The target was a DUF35 domain-containing protein from Oscillatoriales.

Target sequence: MQNVNFIGYKCEVKVSRYAHGISPCLRLVDTEGMPIATATINVPNFQLPPDYVVIKNYSENEGILEALVAAEIVHPTGKTVPIGHSIGYICQLAPEVAAQLPSVELNNIKV

Starting minibinder sequence: MYSEKMKEYLVKQFINDLEDEEEIFKGLFSSDRYKAKIYLNGKVYEVDYPPELIEYPHIKELLDFLKEGLGIKVEIEKQ

Structure prediction before any mutation:
């Protein structure tokens, strides 16, 4: 998987799920293990396909969508959802990124 | 070592993660509120949040990194 360049850091993308759920979670971590950003937001009230994510591209995350697209991590759908006074971007995970999603553990699924 | 600008950025990331996820949980029924006070460079950053959000691993890991990795003073109290 390609590295993501964001805010001057070379980051790896950690692909996981939100705690006790099935929604994908994308995190950027630098080469030394420093957490750089969480690119996604958990939106359990929106029933998205399992390889779809909502990307935060505002405030300290401004530019992260462009960085993820440039590294071919996500493909924008052109659709958005509201997040308070901001907008989240609905994207589909690239197939090789979706393949890294952990298996779902049914006994750990929560809201 | 991590610059003061980067420390401030990560503090803001932590606050953003809490505030953004709270918008999703507004109807999910915790009446309890915690307040985190984060001390950096003579400033105090404050965020109120429901306790469920600190259980999210990405939020907990960032908080732990601020405290243990960067040595930032964080005070948390129930409201």
């Amino acid at each position: 998987m390609q590295n993501v360049n964001f805010i001057g850091y070379k980051c790896e993308v950690k692909v996981s799920r939100y705690a006790h759920g099935i929604s994908p979670c994308l995190r950027l971590v630098d080469t030394e293990g420093m957490p750089i950003a969480t690119a996604t937001i958990n939106v359990p009230n929106f029933q998205l396909p399992p390889d779809y994510v909502v990307i935060k591209n505002y405030s300290e995350n401004e530019g992260i969508l462009e960085a993820l697209v440039a590294a071919e991590i996500v493909h924008p759908t052109g659709k958005t959802v509201p997040i308070g006074h901001s907008i989240g971007y609905i994207c589909q995970l690239a197939p090789e990124v979706a393949a890294q999603l952990p298996s779902v553990e049914l006994n750990n699924i929560k809201v | 070592m991590y610059s003061e600008k980067m420390k401030e950025y990560l503090v803001k990331q932590f606050i953003n993660d809490l505030e953004d996820e709270e918008e999703i949980f507004k109807g999910l029924f915790s009446s309890d509120r915690y307040k985190a006070k984060i001390y950096l460079n003579g400033k105090v950053y404050e965020v109120d949040y429901p306790p469920e959000l600190i259980e999210y691993p990405h939020i907990k890991e960032l908080l732990d990194f601020l405290k243990e990795g960067l040595g930032i003073k964080v005070e948390i109290e129930k409201q």

All structures and effects on binding described here were computed, not measured.

## Trial 1: H58D

Versus the starting design, the H58D variant was predicted to be the stronger binder. In binder helix 3, His58 had rested against the target's Tyr18, Arg27 and Thr38. Aspartate traded Tyr18 for Cys25 and added a hydrogen bond to Thr38, and its negative charge probably suited the neighboring Arg27. This variant became the working design.

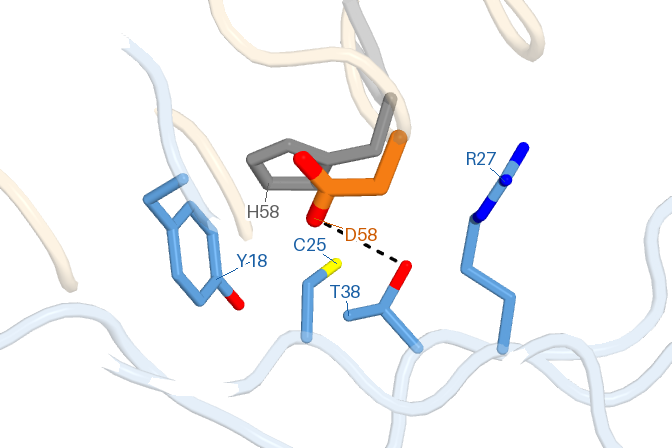
H58D beside target Tyr18, Cys25, Arg27 and Thr38, with the old side chain gray, the new one orange and target residues blue. In every panel, a dashed line is a polar contact in that particular model; the description keeps to bonds found in a majority of the models.

## Trial 2: D20W

The D20W variant was predicted to bind far less tightly than the working design. Asp20, in binder helix 1, had formed a salt bridge with target Lys56 and a hydrogen bond to target Tyr58. Tryptophan touched more of the target, adding Ile41 and Ser86, but made neither bond. The extra packing apparently could not compensate, and Asp20 was kept.

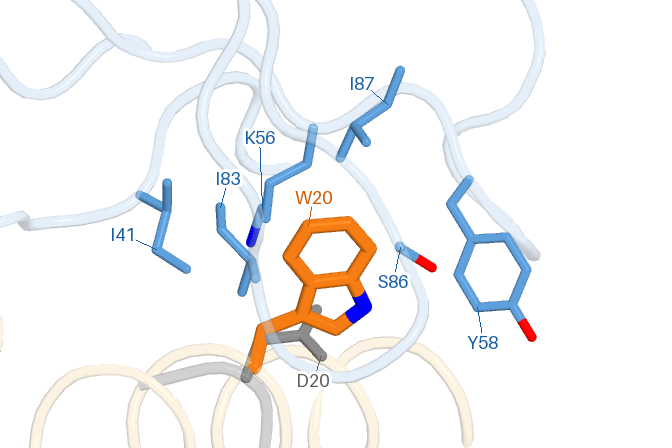
D20W with target Ile41, Lys56, Tyr58, Ile83 and Ser86.

## Trial 3: Y9H

The Y9H variant bound much worse in the prediction. Like the binder's Tyr9 in helix 1, histidine lay against target Ile7 and Glu60 and hydrogen-bonded to the Ile36 backbone. The binder's Met6 and Leu10 lost touch with target Met34, but the contacts at position 9 did not explain the decline. The replacement was discarded.

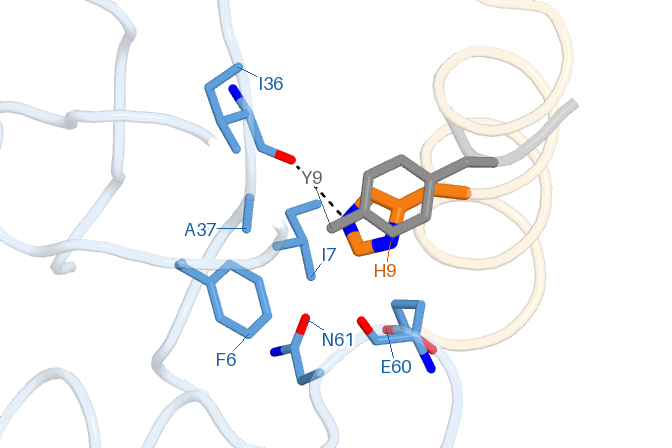
Y9H with target Ile7, Ile36 and Glu60.

## Trial 4: Y9F, E21Q and I24L

With Y9F, E21Q and I24L, all in helix 1, the binder was expected to rank above the working design. Phe9 still touched target Ile7 and Glu60 but, lacking a hydroxyl, lost the bond to Ile36. Gln21 retained glutamate's packing on target Ile41 and Asn42 and its hydrogen bond to the Asn42 backbone. Leu24 reached target Val43 as well as Ile41, perhaps fitting this nonpolar patch better. Elsewhere, binder Tyr2 gained hydrogen bonds to target Asp30 and the Pro35 backbone. No single replacement could be credited, and all three were carried forward.

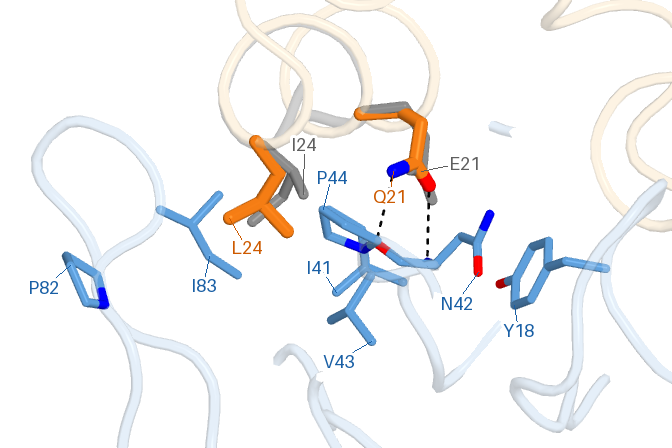
I24L and E21Q with target Ile41, Asn42 and Val43.

## Trial 5: F14L, N16S and D17N

In silico, the affinity of the F14L, N16S and D17N variant improved over the working design. Within helix 1, position 14 had no lasting target contact before or after. Ser16 gave up asparagine's hydrogen bond to target Glu60, and Asn17 exchanged a salt bridge with target Lys56 for a hydrogen bond. Binder Gln13 and Leu28 gained contacts with target Glu60 and Pro44, respectively, but the source of the improvement was unclear. All three replacements joined the working design.

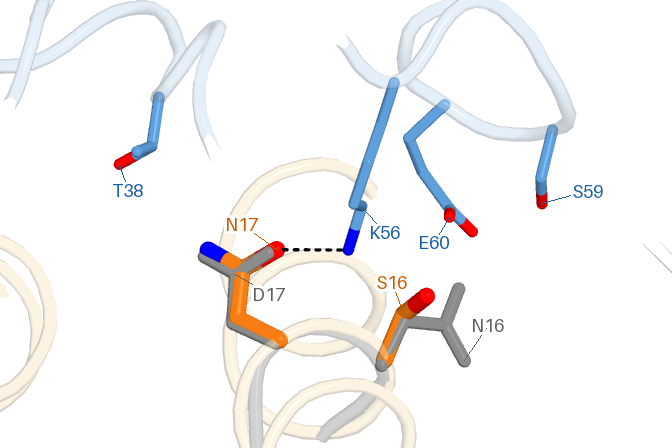
N16S and D17N with target Thr38, Lys56 and Glu60.

## Trial 6: F9H, Q13L and L28H

With F9H, Q13L and L28H, the binder's modelled grip was looser than before. His9 added a hydrogen bond to the target's Ile36 backbone, but Leu13, also in helix 1, could not make glutamine's bonds to the backbone of Ile36 and Thr38. In a binder loop, His28 lost leucine's contact with target Pro44. Either loss might have contributed, and the set was dropped.

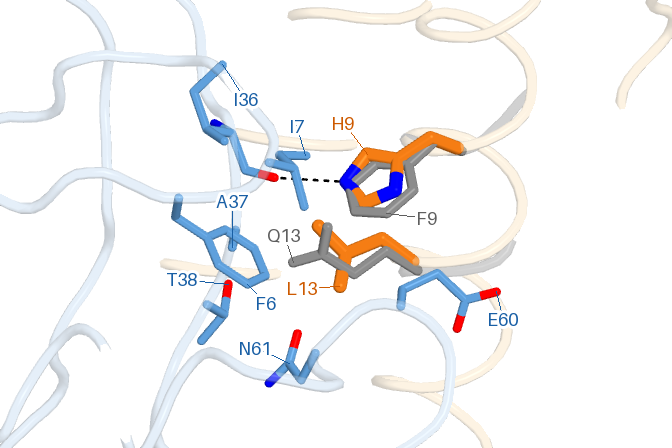
Q13L and F9H with target Ile7, Ile36, Ala37, Thr38 and Glu60.

## Trial 7: F9H

Against the working design, the F9H variant was predicted to be about an equally good binder. His9 preserved the packing on target Ile7 and Glu60 and bonded to the Ile36 backbone, while binder Gln13 lost its own bond there, a possible even trade. Histidine had fared badly in trial 3, so its effect seemed to depend on the surrounding sequence. Phe9 remained.

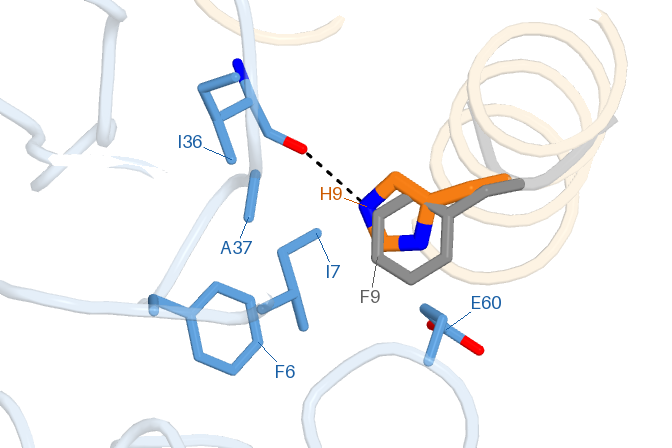
F9H with target Ile7, Ile36 and Glu60.

## Trial 8: D20N, F25Y and Y56R

The D20N, F25Y and Y56R variant was predicted to bind far less tightly. It could not be placed reliably on the target, so its contacts were unknown. The replacements removed the charge that had paired with target Lys56, added a hydroxyl to a helix 1 ring lying on target Val43 and Pro44, and took a loop aromatic away from target Tyr18 and Asn42. Their effects could not be separated, and none was kept.

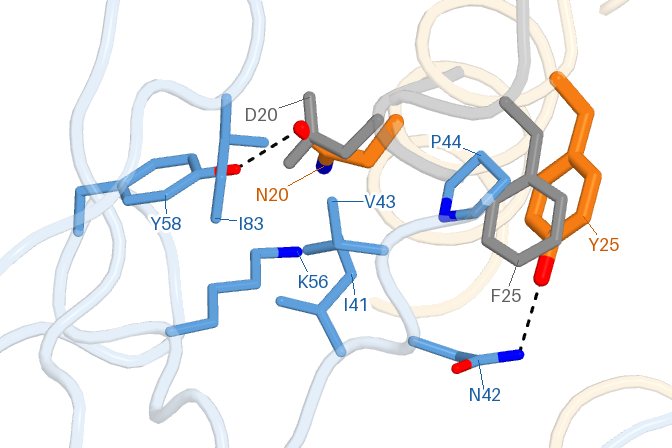
D20N and F25Y with target Asn42, Val43, Pro44, Lys56 and Tyr58.

## Trial 9: L10V, L28H and E52D

The L10V, L28H and E52D variant was computed to bind worse. In helix 1, the shorter Val10 lost leucine's hold on target Ile36, and His28 again failed to reach Pro44. Asp52, in helix 2, formed a salt bridge with target Lys110 where glutamate had made no consistent contact. The lost nonpolar packing may have outweighed this gain, and the working design stood.

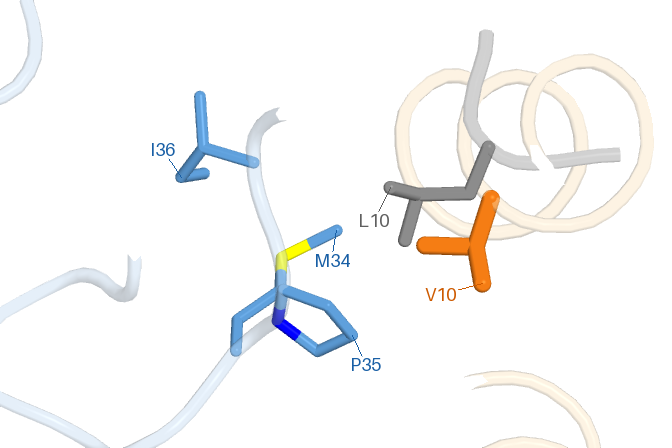
L10V with target Met34, Pro35 and Ile36.

## Trial 10: Q13L

With Q13L alone, the binder was expected to rank below the working design. Gln13 had hydrogen-bonded to the backbone of target Ile36 and Thr38 and touched Ala37 and Glu60. Leucine kept only the Glu60 contact. This target strand probably needed a polar partner for its exposed backbone, which could also account for trial 6. Gln13 was retained.

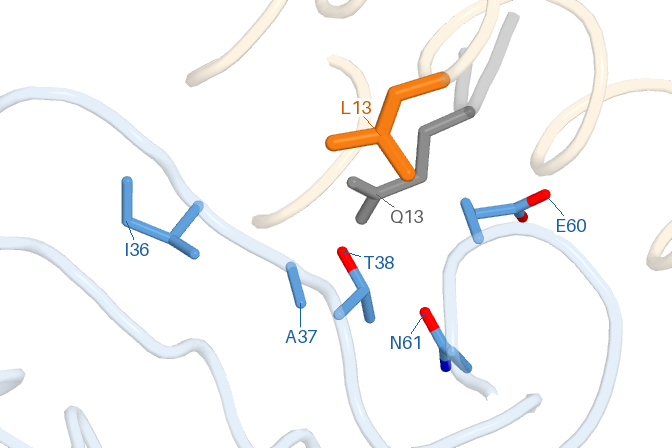
Q13L with target Ile36, Ala37, Thr38 and Glu60.

## Trial 11: D58S

The computed affinity of the D58S variant fell far below that of the working design. Binder Asp58 had nestled among target Tyr18, Cys25, Arg27 and Thr38, whereas serine reached only Thr38. Shorter and uncharged, it presumably neither filled the site nor complemented Arg27. Asp58 stayed.

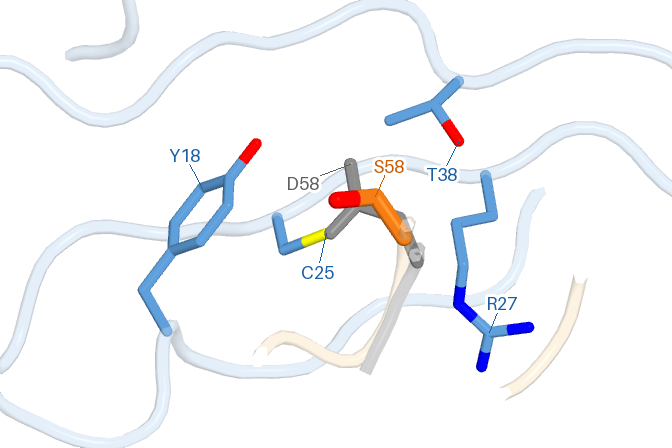
D58S with target Tyr18, Cys25, Arg27 and Thr38.

## Trial 12: F25M

The F25M variant's predicted grip was about as tight as before. Methionine reproduced the contacts of binder Phe25 with target Asn42, Val43 and Pro44, missing only Val111. A flexible nonpolar side chain thus seemed able to stand in for the ring. The working design kept Phe25.

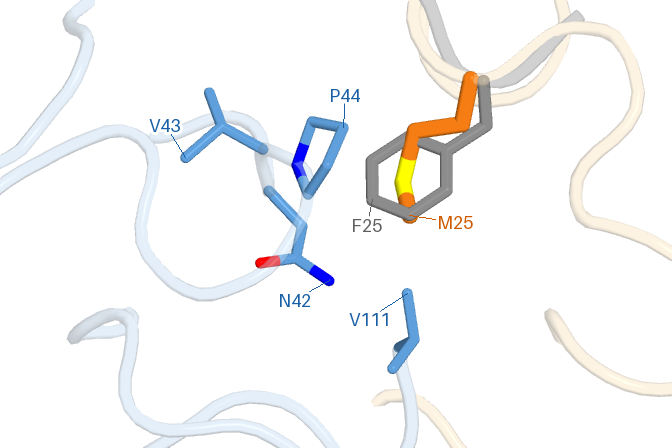
F25M with target Asn42, Val43, Pro44 and Val111.

## Trial 13: Y56S

Compared with the working design, the Y56S variant was predicted to be the weaker binder. From its loop, binder Tyr56 had lain against target Tyr18 and Asn42 and hydrogen-bonded to the latter. Serine only grazed Tyr18, its hydroxyl probably too close to the main chain to span the gap. The replacement was not adopted.

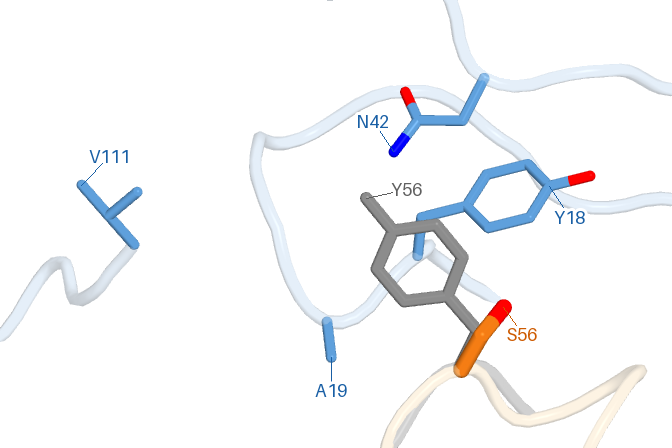
Y56S with target Tyr18 and Asn42.

## Trial 14: M1R, K12R and Y56D

The M1R, K12R and Y56D variant bound far less tightly in the model. The binder's first residue still had no regular target partner, while Arg12 in helix 1 added a salt bridge with target Glu60. Asp56 touched target Tyr18 and bonded to the Ala19 backbone but lost Asn42. Given trial 13, removing the tyrosine was a plausible contributor, although it was not isolated here. All three were discarded.

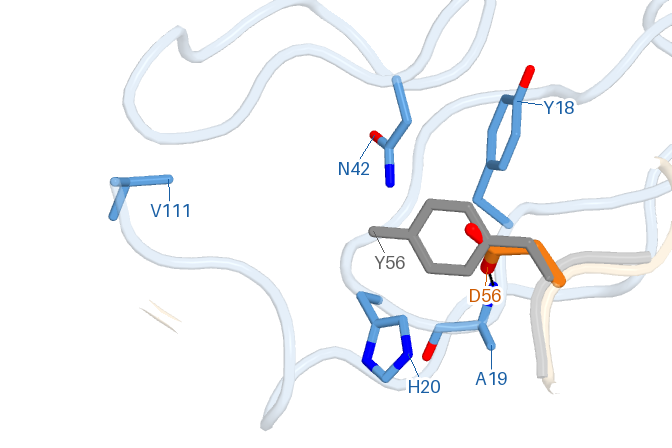
Y56D with target Tyr18, Ala19 and Asn42.

## Trial 15: L24Q

The L24Q variant was predicted to bind worse. Glutamine touched the same target residues as leucine, Ile41 and Val43, so the difference was probably chemical. An amide pressed against these nonpolar side chains gives up water without gaining hydrogen bonds from them. Leu24 was kept.

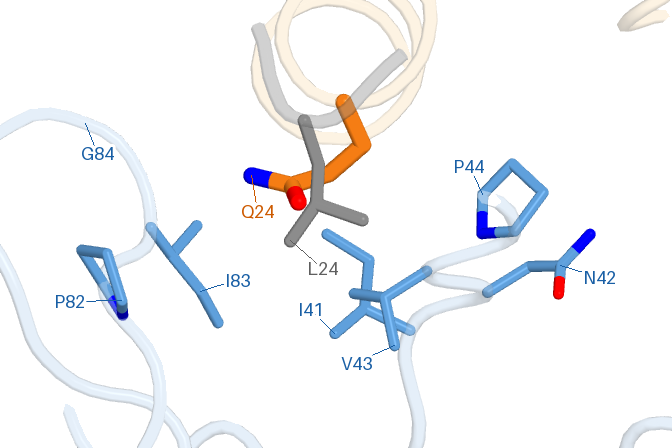
L24Q with target Ile41, Val43 and Pro44.

## Trial 16: N17Q

With N17Q, the binder was expected to rank alongside the working design. The longer amide kept the hydrogen bond to target Lys56, touched Thr38 and bonded to the Thr40 backbone. These additions brought no clear predicted benefit, suggesting that either amide sufficed. Asn17 remained.

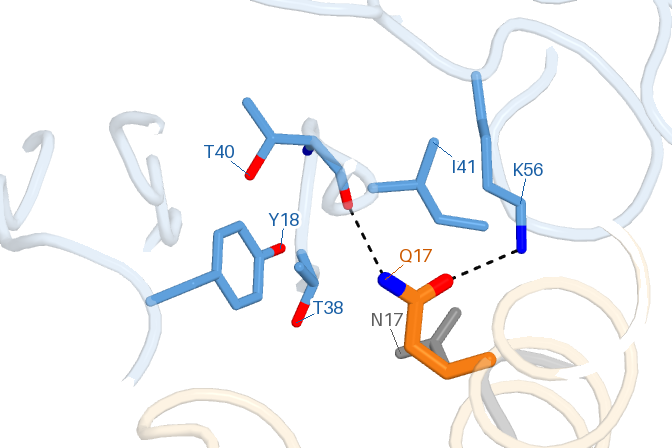
N17Q with target Thr38, Thr40 and Lys56.

## Trial 17: Y2L, D58T and E61W

In silico, the affinity of the Y2L, D58T and E61W variant declined sharply. In the binder's opening loop, Leu2 touched target Met34 but lost tyrosine's hydrogen bonds to Asp30 and the backbone of Met34 and Pro35. In helix 3, Thr58 lost target Cys25, and Trp61 traded salt bridges with Lys14 and Arg27 for packing on Val29, Pro35 and Ala37. Removing both negative charges beside Arg27 may have been costly, though the blame could not be divided. The set was dropped.

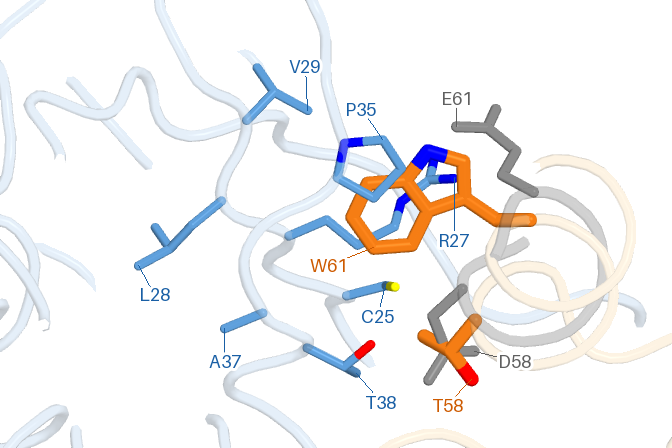
E61W and D58T with target Cys25, Arg27, Val29, Pro35, Ala37 and Thr38.

## Trial 18: L24V, P57V and F65L

With L24V, P57V and F65L, the modelled grip was much looser than before. Val24 still touched target Ile41 and Val43, but neighboring binder Phe25 lost Asn42 and Val43. In helix 3, Val57 only brushed target Tyr18 and lost proline's contact with Cys25, while Leu65 kept Pro35 but lost Met34. Thinner packing at several sites probably added up, and none was retained.

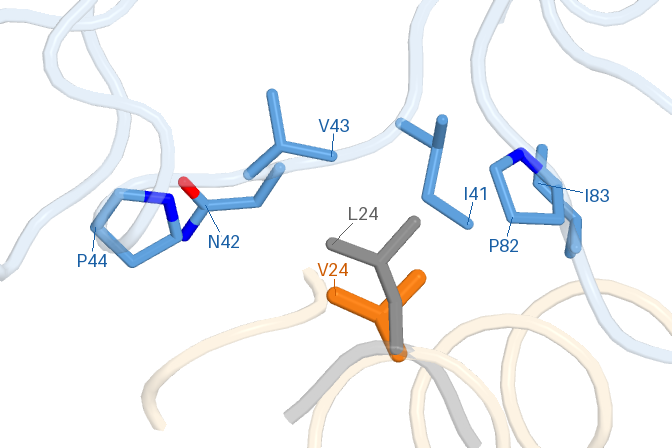
L24V with target Ile41, Asn42 and Val43.

## The final design

The best design emerged from trial 5 and carried Y9F, F14L, N16S, D17N, E21Q, I24L and H58D. It was predicted to bind far better than the starting design, with a confidently modelled interface.

Final sequence: MYSEKMKEFLVKQLISNLEDQEELFKGLFSSDRYKAKIYLNGKVYEVDYPPELIEYPDIKELLDFLKEGLGIKVEIEKQ

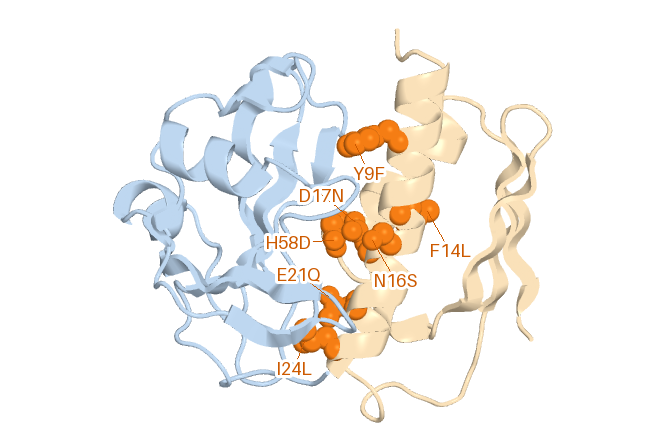
The final complex, with the target pale blue, the binder pale orange and side chains that differ from the start as orange spheres.

The predictions favored an interface carried mainly by binder helices 1 and 3. Single replacements supported aspartate at position 20 against target Lys56 and Tyr58, aspartate at 58 beside Arg27, and glutamine at 13 along the backbone of Ile36 and Thr38. They also supported nonpolar leucine at 24 on target Ile41 and Val43, and tyrosine at 56 spanning Tyr18 and Asn42. Binder position 25 accepted phenylalanine or methionine, 17 either amide, and 9 phenylalanine or, depending on context, histidine. The case for binder Tyr2, Leu10, Leu28, Pro57, Glu61 and Phe65 was less direct, since they were changed only in combinations.

The predictions disfavored trading charged or backbone-bonding side chains for nonpolar bulk, shrinking binder positions 56 or 58 to serine, and placing a polar amide on the target's Ile41 and Val43 patch.